# Designing a minibinder for a Nitrospirota phosphoglycerate mutase

The target was 2,3-bisphosphoglycerate-dependent phosphoglycerate mutase from Nitrospirota.

Target sequence: MQLILFRHGLAWEREEWKGNERDRPLTNKGVTRVRQAGKGLLAMDARPTHLFSSPLRRAQETADLLQRLFRPKPTLQLCEALQPAAPPKELLGLLRPLPATSLVLCVGHEPHLSRLAGLLLFGRSGAGLSLKKAGACSIEIDGTVRPGSGTLVWWLTAAQLRALG

Starting binder: GLTVEKNILFLRALRRFYRTLRREMEMDEEDEERLDRHIERTVENARSFLPDAPELKPYIEALLAVANEPPDAPDD

In silico complex, binder last:
Amino acid sequence: MQLILFRHGLAWEREEWKGNERDRPLTNKGVTRVRQAGKGLLAMDARPTHLFSSPLRRAQETADLLQRLFRPKPTLQLCEALQPAAPPKELLGLLRPLPATSLVLCVGHEPHLSRLAGLLLFGRSGAGLSLKKAGACSIEIDGTVRPGSGTLVWWLTAAQLRALG
Amino acid sequence: GLTVEKNILFLRALRRFYRTLRREMEMDEEDEERLDRHIERTVENARSFLPDAPELKPYIEALLAVANEPPDAPDD
């Protein structure tokens, strides 16, 4: 199984958003950067079989932009296990029943995604790991999805993904 | 697939990431062993392109060298 963890794009500043935090959207710059980072994923031959997103608007908007780039178009599924407050281990339970040939793209938040990556790579939540907005990492999982079962393939910023695309 | 130039950017980005992680993450011996295994697997995958892209060799070697650096090695 290959897992891609993608941080949502640049959203409105929390101090400037008057609405509900769940509904805080991407900026126009955020939309552009997510689309460009997605072209970087295409350049590396990423073809998701599964697309999961946090239900928060900024993550869902990010996932919608990425979904449009892929052929065949993956079905987007909203997933509470990807929201900021979810325990990182909950996502492992979602991944376990998936076919071993799956390429899973997950859109979520920091520090939740880095904690999940640390859990997979090192068997514990990793300090010092961080994804930039519209940045991503790829983890190869051989066999059972469990803590420490992952091997890092790459870890890239949005700017690095843009340069690859 | 990536062009040779873009693969060089990719390999340099990976090297920078691993060096930063080794410097900033407090690691015990088990963590260091896991990190070295991650680097080695990344190198093995990248070596599969050498028959067609020998220009990548020095960048692959630089990436492998991260596994053998002292944890406190100075930045490039």
């Amino acid at each position: 199984m290959q897992l891609i963890l993608f941080r949502h794009g640049l959203a409105w500043e929390r101090e400037e958003w008057k609405g509900n935090e769940r509904d805080r959207p991407l900026t126009n710059k955020g939309v552009t950067r997510v689309r460009q980072a997605g072209k970087g994923l295409l350049a590396m031959d990423a073809r998701p079989t599964h697309l999961f997103s946090s239900p928060l608007r900024r993550a869902q908007e990010t996932a919608d932009l990425l979904q449009r780039l892929f052929r065949p178009k993956p079905t987007l599924q909203l997933c509470e296990a990807l929201q900021p407050a979810a325990p990182p281990k909950e996502l492992l339970g979602l991944l376990r029943p998936l076919p071993a040939t799956s390429l899973v793209l997950c859109v979520g938040h920091e520090p939740h995604l880095s904690r999940l990556a640390g859990l997979l790579l090192f068997g514990r939540s990793g300090a010092g790991l961080s994804l930039k907005k519209a940045g991503a990492c790829s983890i190869e999982i051989d066999g059972t999805v469990r803590p420490g079962s992952g091997t890092l393939v790459w870890w890239l910023t949005a700017a690095q993904l843009r340069a690859l695309g | 697939g990536l062009t040779v130039e873009k693969n060089i950017l990719f390999l340099r980005a990976l090297r920078r990431f691993y060096r930063t992680l080794r410097r900033e993450m407090e690691m015990d011996e088990e963590d260091e062993e896991r990190l070295d295994r991650h680097i080695e697997r990344t190198v093995e995958n990248a070596r599969s392109f050498l028959p067609d892209a020998p220009e990548l060799k020095p960048y692959i070697e630089a990436l492998l060298a991260v596994a053998n650096e002292p944890p406190d090695a100075p930045d490039d």

All structures and outcomes here were predicted computationally, and none was checked by experiment.

## The first helix and its flanking loops

The binder bearing K to L at position 6 was predicted to fall far behind the starting design, our first incumbent. K6 had rested against the target's L164 and hydrogen-bonded to the backbone of L164 and G165. Leucine cannot make those side-chain bonds, which may be why no reliable pose emerged.

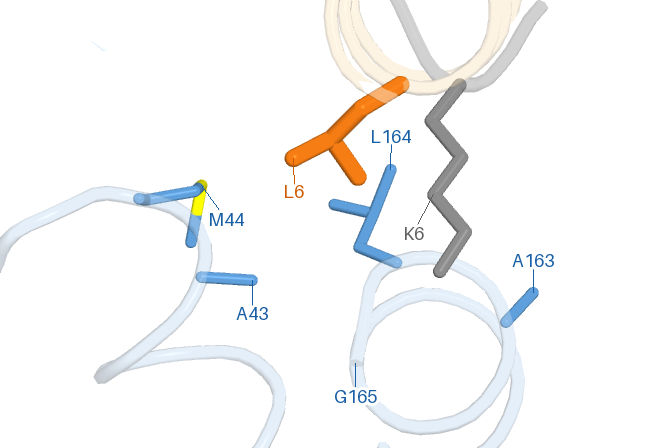
K to L at position 6 near the target's L164 and G165, with the old side chain gray, the new one orange and target residues blue. Here and below, any dashes link polar atoms that lie close in one sampled model; a bond that most other predictions lack is treated as absent in the text.

Introduced into the incumbent, M to K at position 25 produced a large loss in predicted binding. This loop methionine had leaned on the target's F122. The lysine version could not be placed confidently, perhaps because a charge suits that greasy spot poorly.

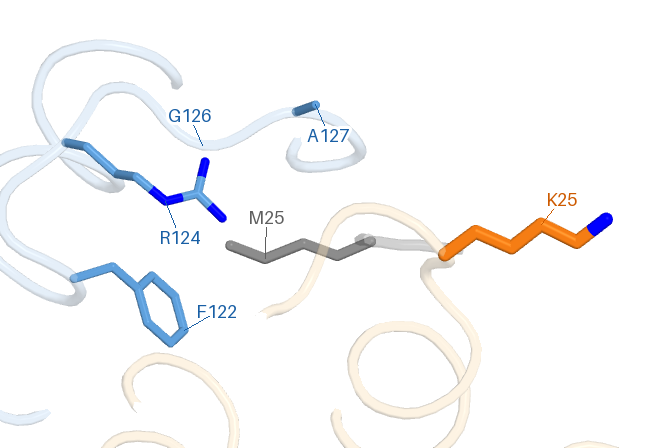
M to K at position 25, overlaid on the earlier pose near the target's F122 and R124.

The sequence containing L to F at position 2 and D to E at position 31 was modelled to bind far more loosely. L2 had nestled against the target's A43, M44 and L164, while D31 formed a salt bridge with its R124. The pose became uncertain, and neither substitution could be singled out.

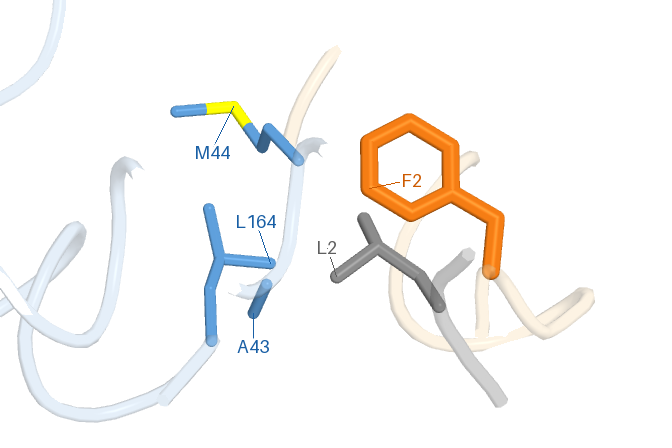
L to F at position 2 beside the target's A43, M44 and L164.

With Y to N at position 18, the binder badly underperformed the incumbent in prediction. The tyrosine, on the first helix, had covered the target's L152. Asparagine offers much less nonpolar surface, and no dependable pose remained.

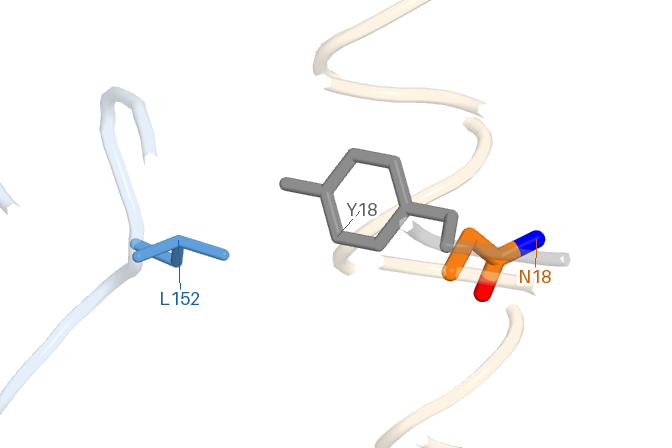
Y to N at position 18 beside the target's L152.

Substituting Y to R at position 18 also produced a large predicted loss, again without a trustworthy pose. Since a short polar residue and a long charged one both fared poorly, the target's L152 probably favored the ring's broad face.

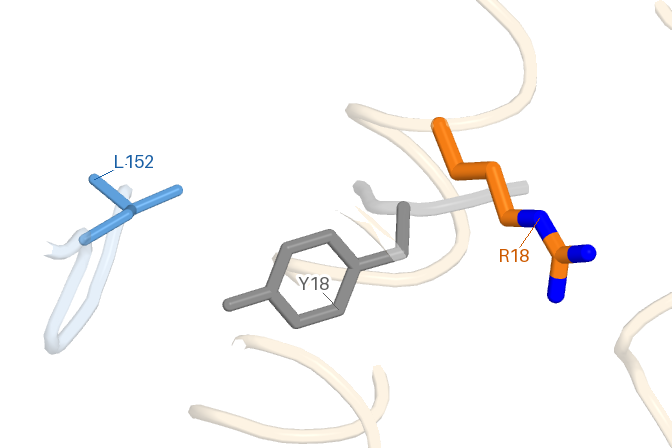
Y to R at position 18 beside the target's L152.

The candidate containing V in place of K at position 6 was expected to bind much more loosely, and its placement was unresolved. Like leucine, valine has no amine for the target's C-terminal backbone, suggesting that nonpolar contact alone was insufficient.

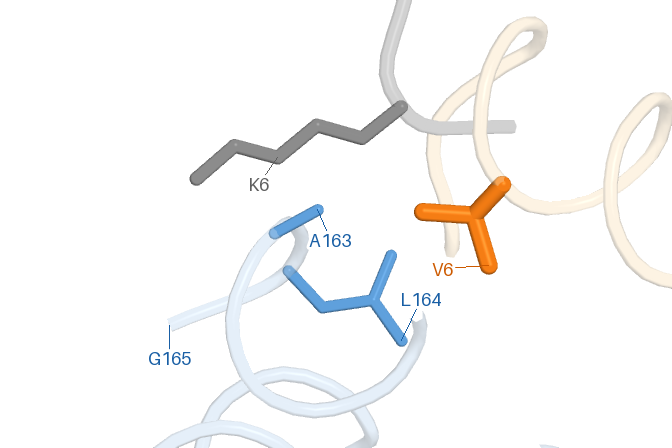
K to V at position 6 near the target's A163, L164 and G165.

## Around the target's M44 and W154

The binder bearing N to F at position 45 outperformed the incumbent in prediction and replaced it. The asparagine, on the second helix, had made no lasting contact. Phenylalanine reached the target's M44, V153 and W154, plausibly burying an underused hydrophobic patch. The binder's R41 also traded a hydrogen bond with the target's T151 for a salt bridge with E140.

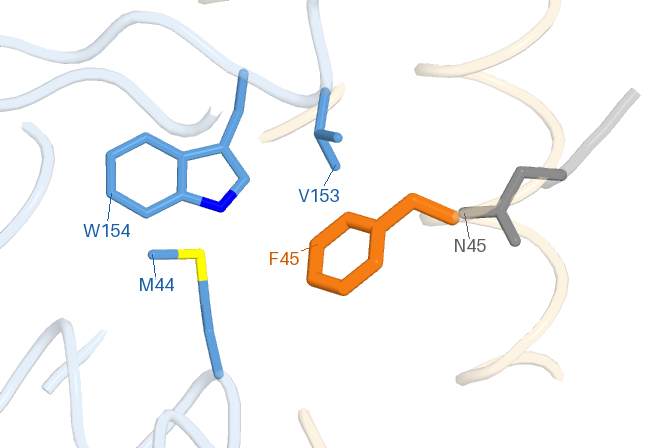
N to F at position 45 against the target's M44, V153 and W154.

Introduced into this new incumbent, F to L at position 10 produced a gain in predicted binding and was kept. The smaller side chain gave up the target's M44 and W154 but retained L156 and L164, and the binder's T42 gained a hydrogen bond to the backbone of target L152. With F45 now covering the shared patch, trimming position 10 may have let the helices settle.

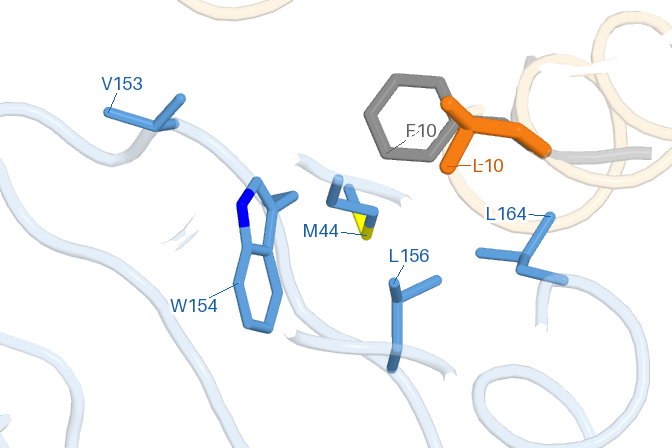
F to L at position 10 among the target's M44, W154, L156 and L164.

The sequence containing F to L at position 49 was predicted to bind more loosely. F49 had touched the target's M44, whereas leucine found no consistent partner, perhaps for lack of reach. The binder's L10 and A13 also lost contact with the target's L164 and Q160, respectively.

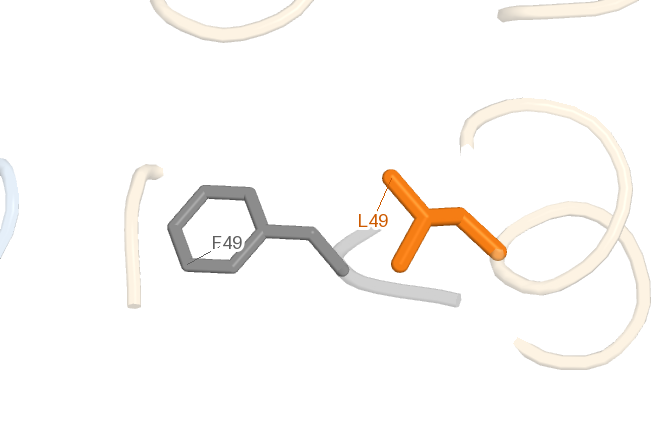
F to L at position 49, with the old binder overlaid on the new pose and no target residue close enough to draw.

## Across the two helices

A binder combining L to F at position 10 with R to W at position 34 ranked far below the incumbent in prediction. R34 had lain against the target's F122 and G148, hydrogen-bonding to the latter's backbone. No credible pose survived. Restoring F10 alone would only have recreated the previous incumbent, so tryptophan probably contributed.

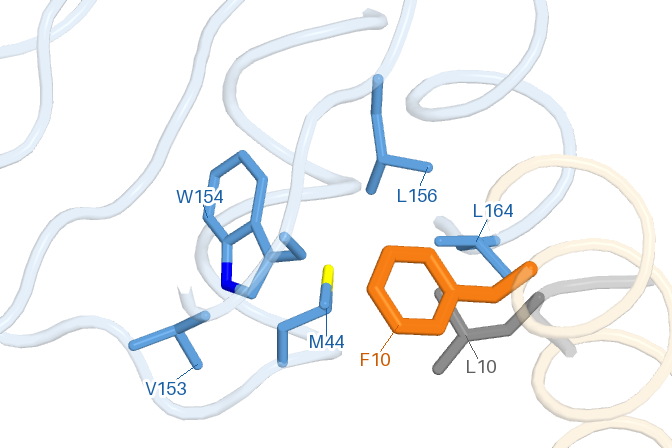
L to F at position 10, overlaid on the earlier pose near the target's W154, L156 and L164.

Together, R to E at position 41 and F to Y at position 45 produced a large computed loss in binding. Glutamate hydrogen-bonded to the target's T151 but forfeited the salt bridge to E140, while tyrosine lost hold of the target's M44, V153 and W154. Charge repulsion or an awkward hydroxyl could have been responsible.

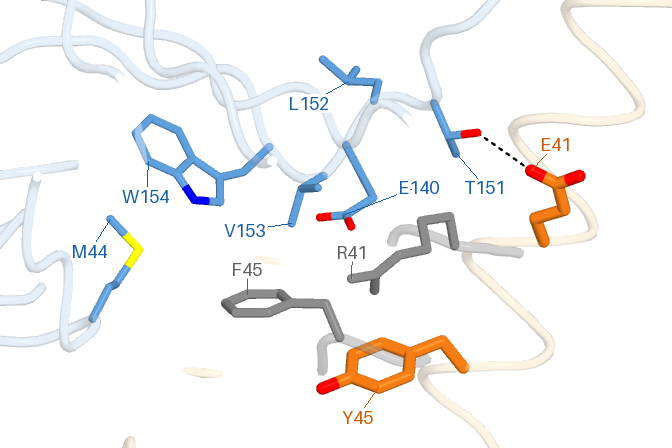
R to E at position 41 and F to Y at position 45 near the target's E140, T151, M44 and W154.

The sequence containing K to P at position 6 and R to F at position 37 was predicted to bind far more loosely. Proline lost the lysine's bonds to the target's tail, and the binder's N-terminus shifted toward target V153. R37 had only grazed the target's T151, and phenylalanine made no stable contact. Proline's tendency to disrupt helices made it a suspect, though its effect was not isolated.

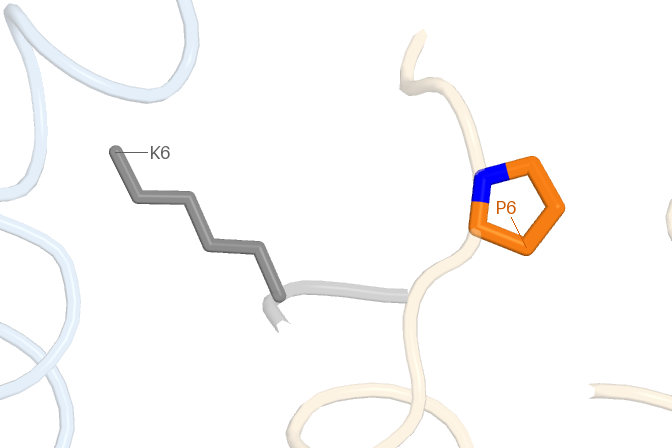
K to P at position 6, with the old binder overlaid on the new pose and no target residue close enough to draw.

## Beside the target's F122 and R124

The binder bearing R to Q at position 34 trailed the incumbent by a wide predicted margin. Glutamine still touched the target's F122 but lost G148, including the backbone hydrogen bond. Arginine's long reach and polar tip seemed to matter.

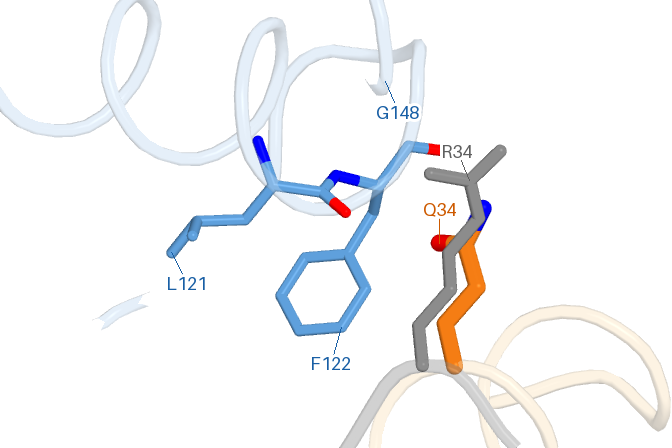
R to Q at position 34 near the target's L121, F122 and G148.

Introduced alone, D to E at position 31 produced a large loss in modelled binding. The salt bridge to the target's R124 survived, but both this residue and the binder's M25 came off target F122. The extra methylene may have displaced this end of the binder despite preserving the charge.

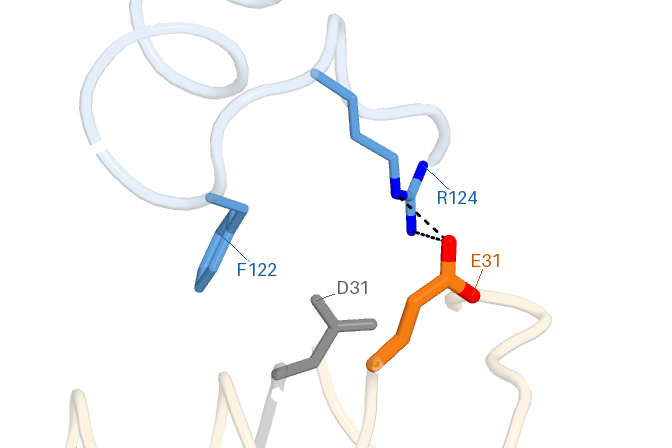
D to E at position 31 beside the target's F122 and R124.

## Along the target's C-terminal strand and helix

The sequence containing L to T at position 9 was expected to bind much more loosely. Leucine had only brushed the target's A163, and threonine touched its L164. Elsewhere, the binder's A13 left target Q160 and its H38 lost a bond to the backbone of target L152. The local contacts did not explain the drop, though threonine's weaker helix preference might.

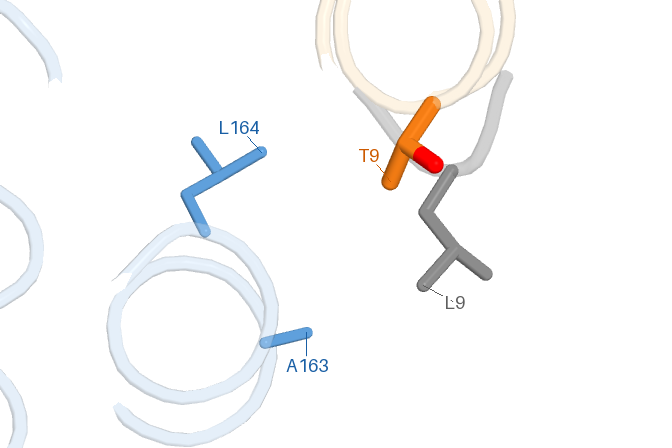
L to T at position 9 near the target's A163 and L164.

The binder bearing R to H at position 41 was predicted to perform like the incumbent, which stayed in place. Histidine kept contact with the target's E140, T151 and V153, exchanging the E140 salt bridge for a hydrogen bond. A polar partner for that glutamate apparently sufficed.

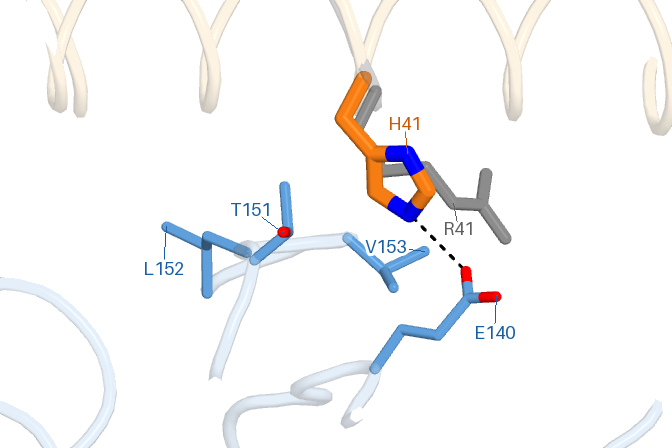
R to H at position 41 beside the target's E140, T151 and V153.

Introduced together, L to Q at position 14 and L to N at position 50 produced a predicted gain in binding, and both were kept. Glutamine preserved leucine's contact with the target's W154 and added a hydrogen bond to the backbone of W155. Position 50, in a loop, had no persistent target contact before or after. The new bond was an appealing explanation, but neither substitution was tested alone.

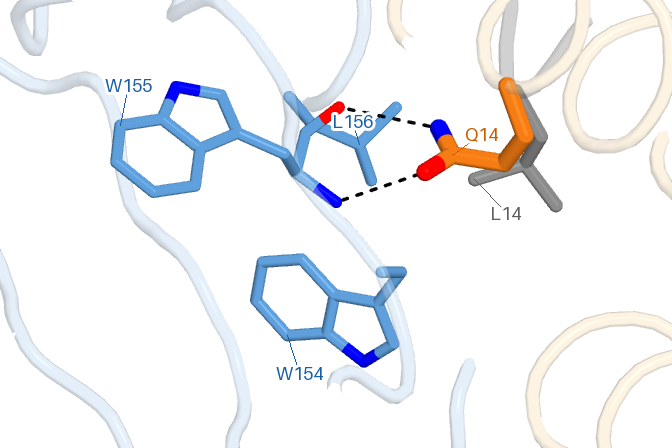
L to Q at position 14 beside the target's W154, W155 and L156.

## The whole interface

That candidate was the best overall, predicted to bind far better than the start and with a confident interface. It carried N to F at position 45, F to L at position 10, L to Q at position 14 and L to N at position 50.

Final binder: GLTVEKNILLLRAQRRFYRTLRREMEMDEEDEERLDRHIERTVEFARSFNPDAPELKPYIEALLAVANEPPDAPDD

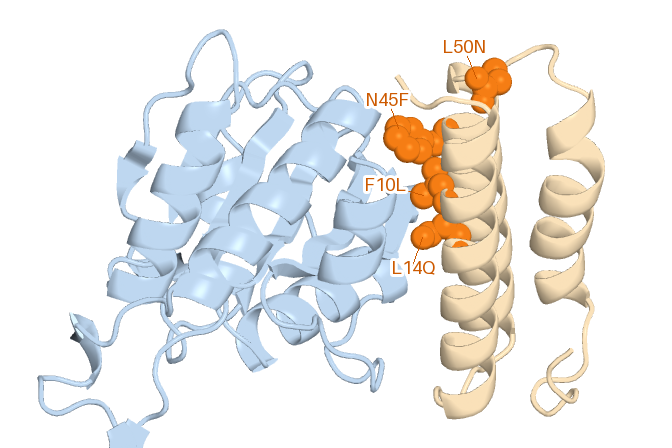
The final complex, with the target pale blue, the binder pale orange and side chains that differ from the start as orange spheres.

The predictions favored hydrophobic cover from both helices. Binder phenylalanines at 45 and 49 suited the patch around the target's M44, with the smaller leucine preferred at 10 once F45 was present. The binder's Y18 and M25 covered the target's L152 and F122, alongside F17 and L21, which were never varied.

They also favored polar side chains that reach the target's backbone: K6 for the C-terminus, R34 for G148 and, less certainly, Q14 for W155. The binder's H38 and T42, also unvaried, made similar bonds. Position 31 preferred the short aspartate opposite target R124, while position 41 accepted arginine or histidine opposite target E140.

On these predictions, the things to avoid are nonpolar replacements for K6, asparagine or arginine at 18, lysine at 25, a longer acid at 31, and shorter side chains at 9, 34 or 49.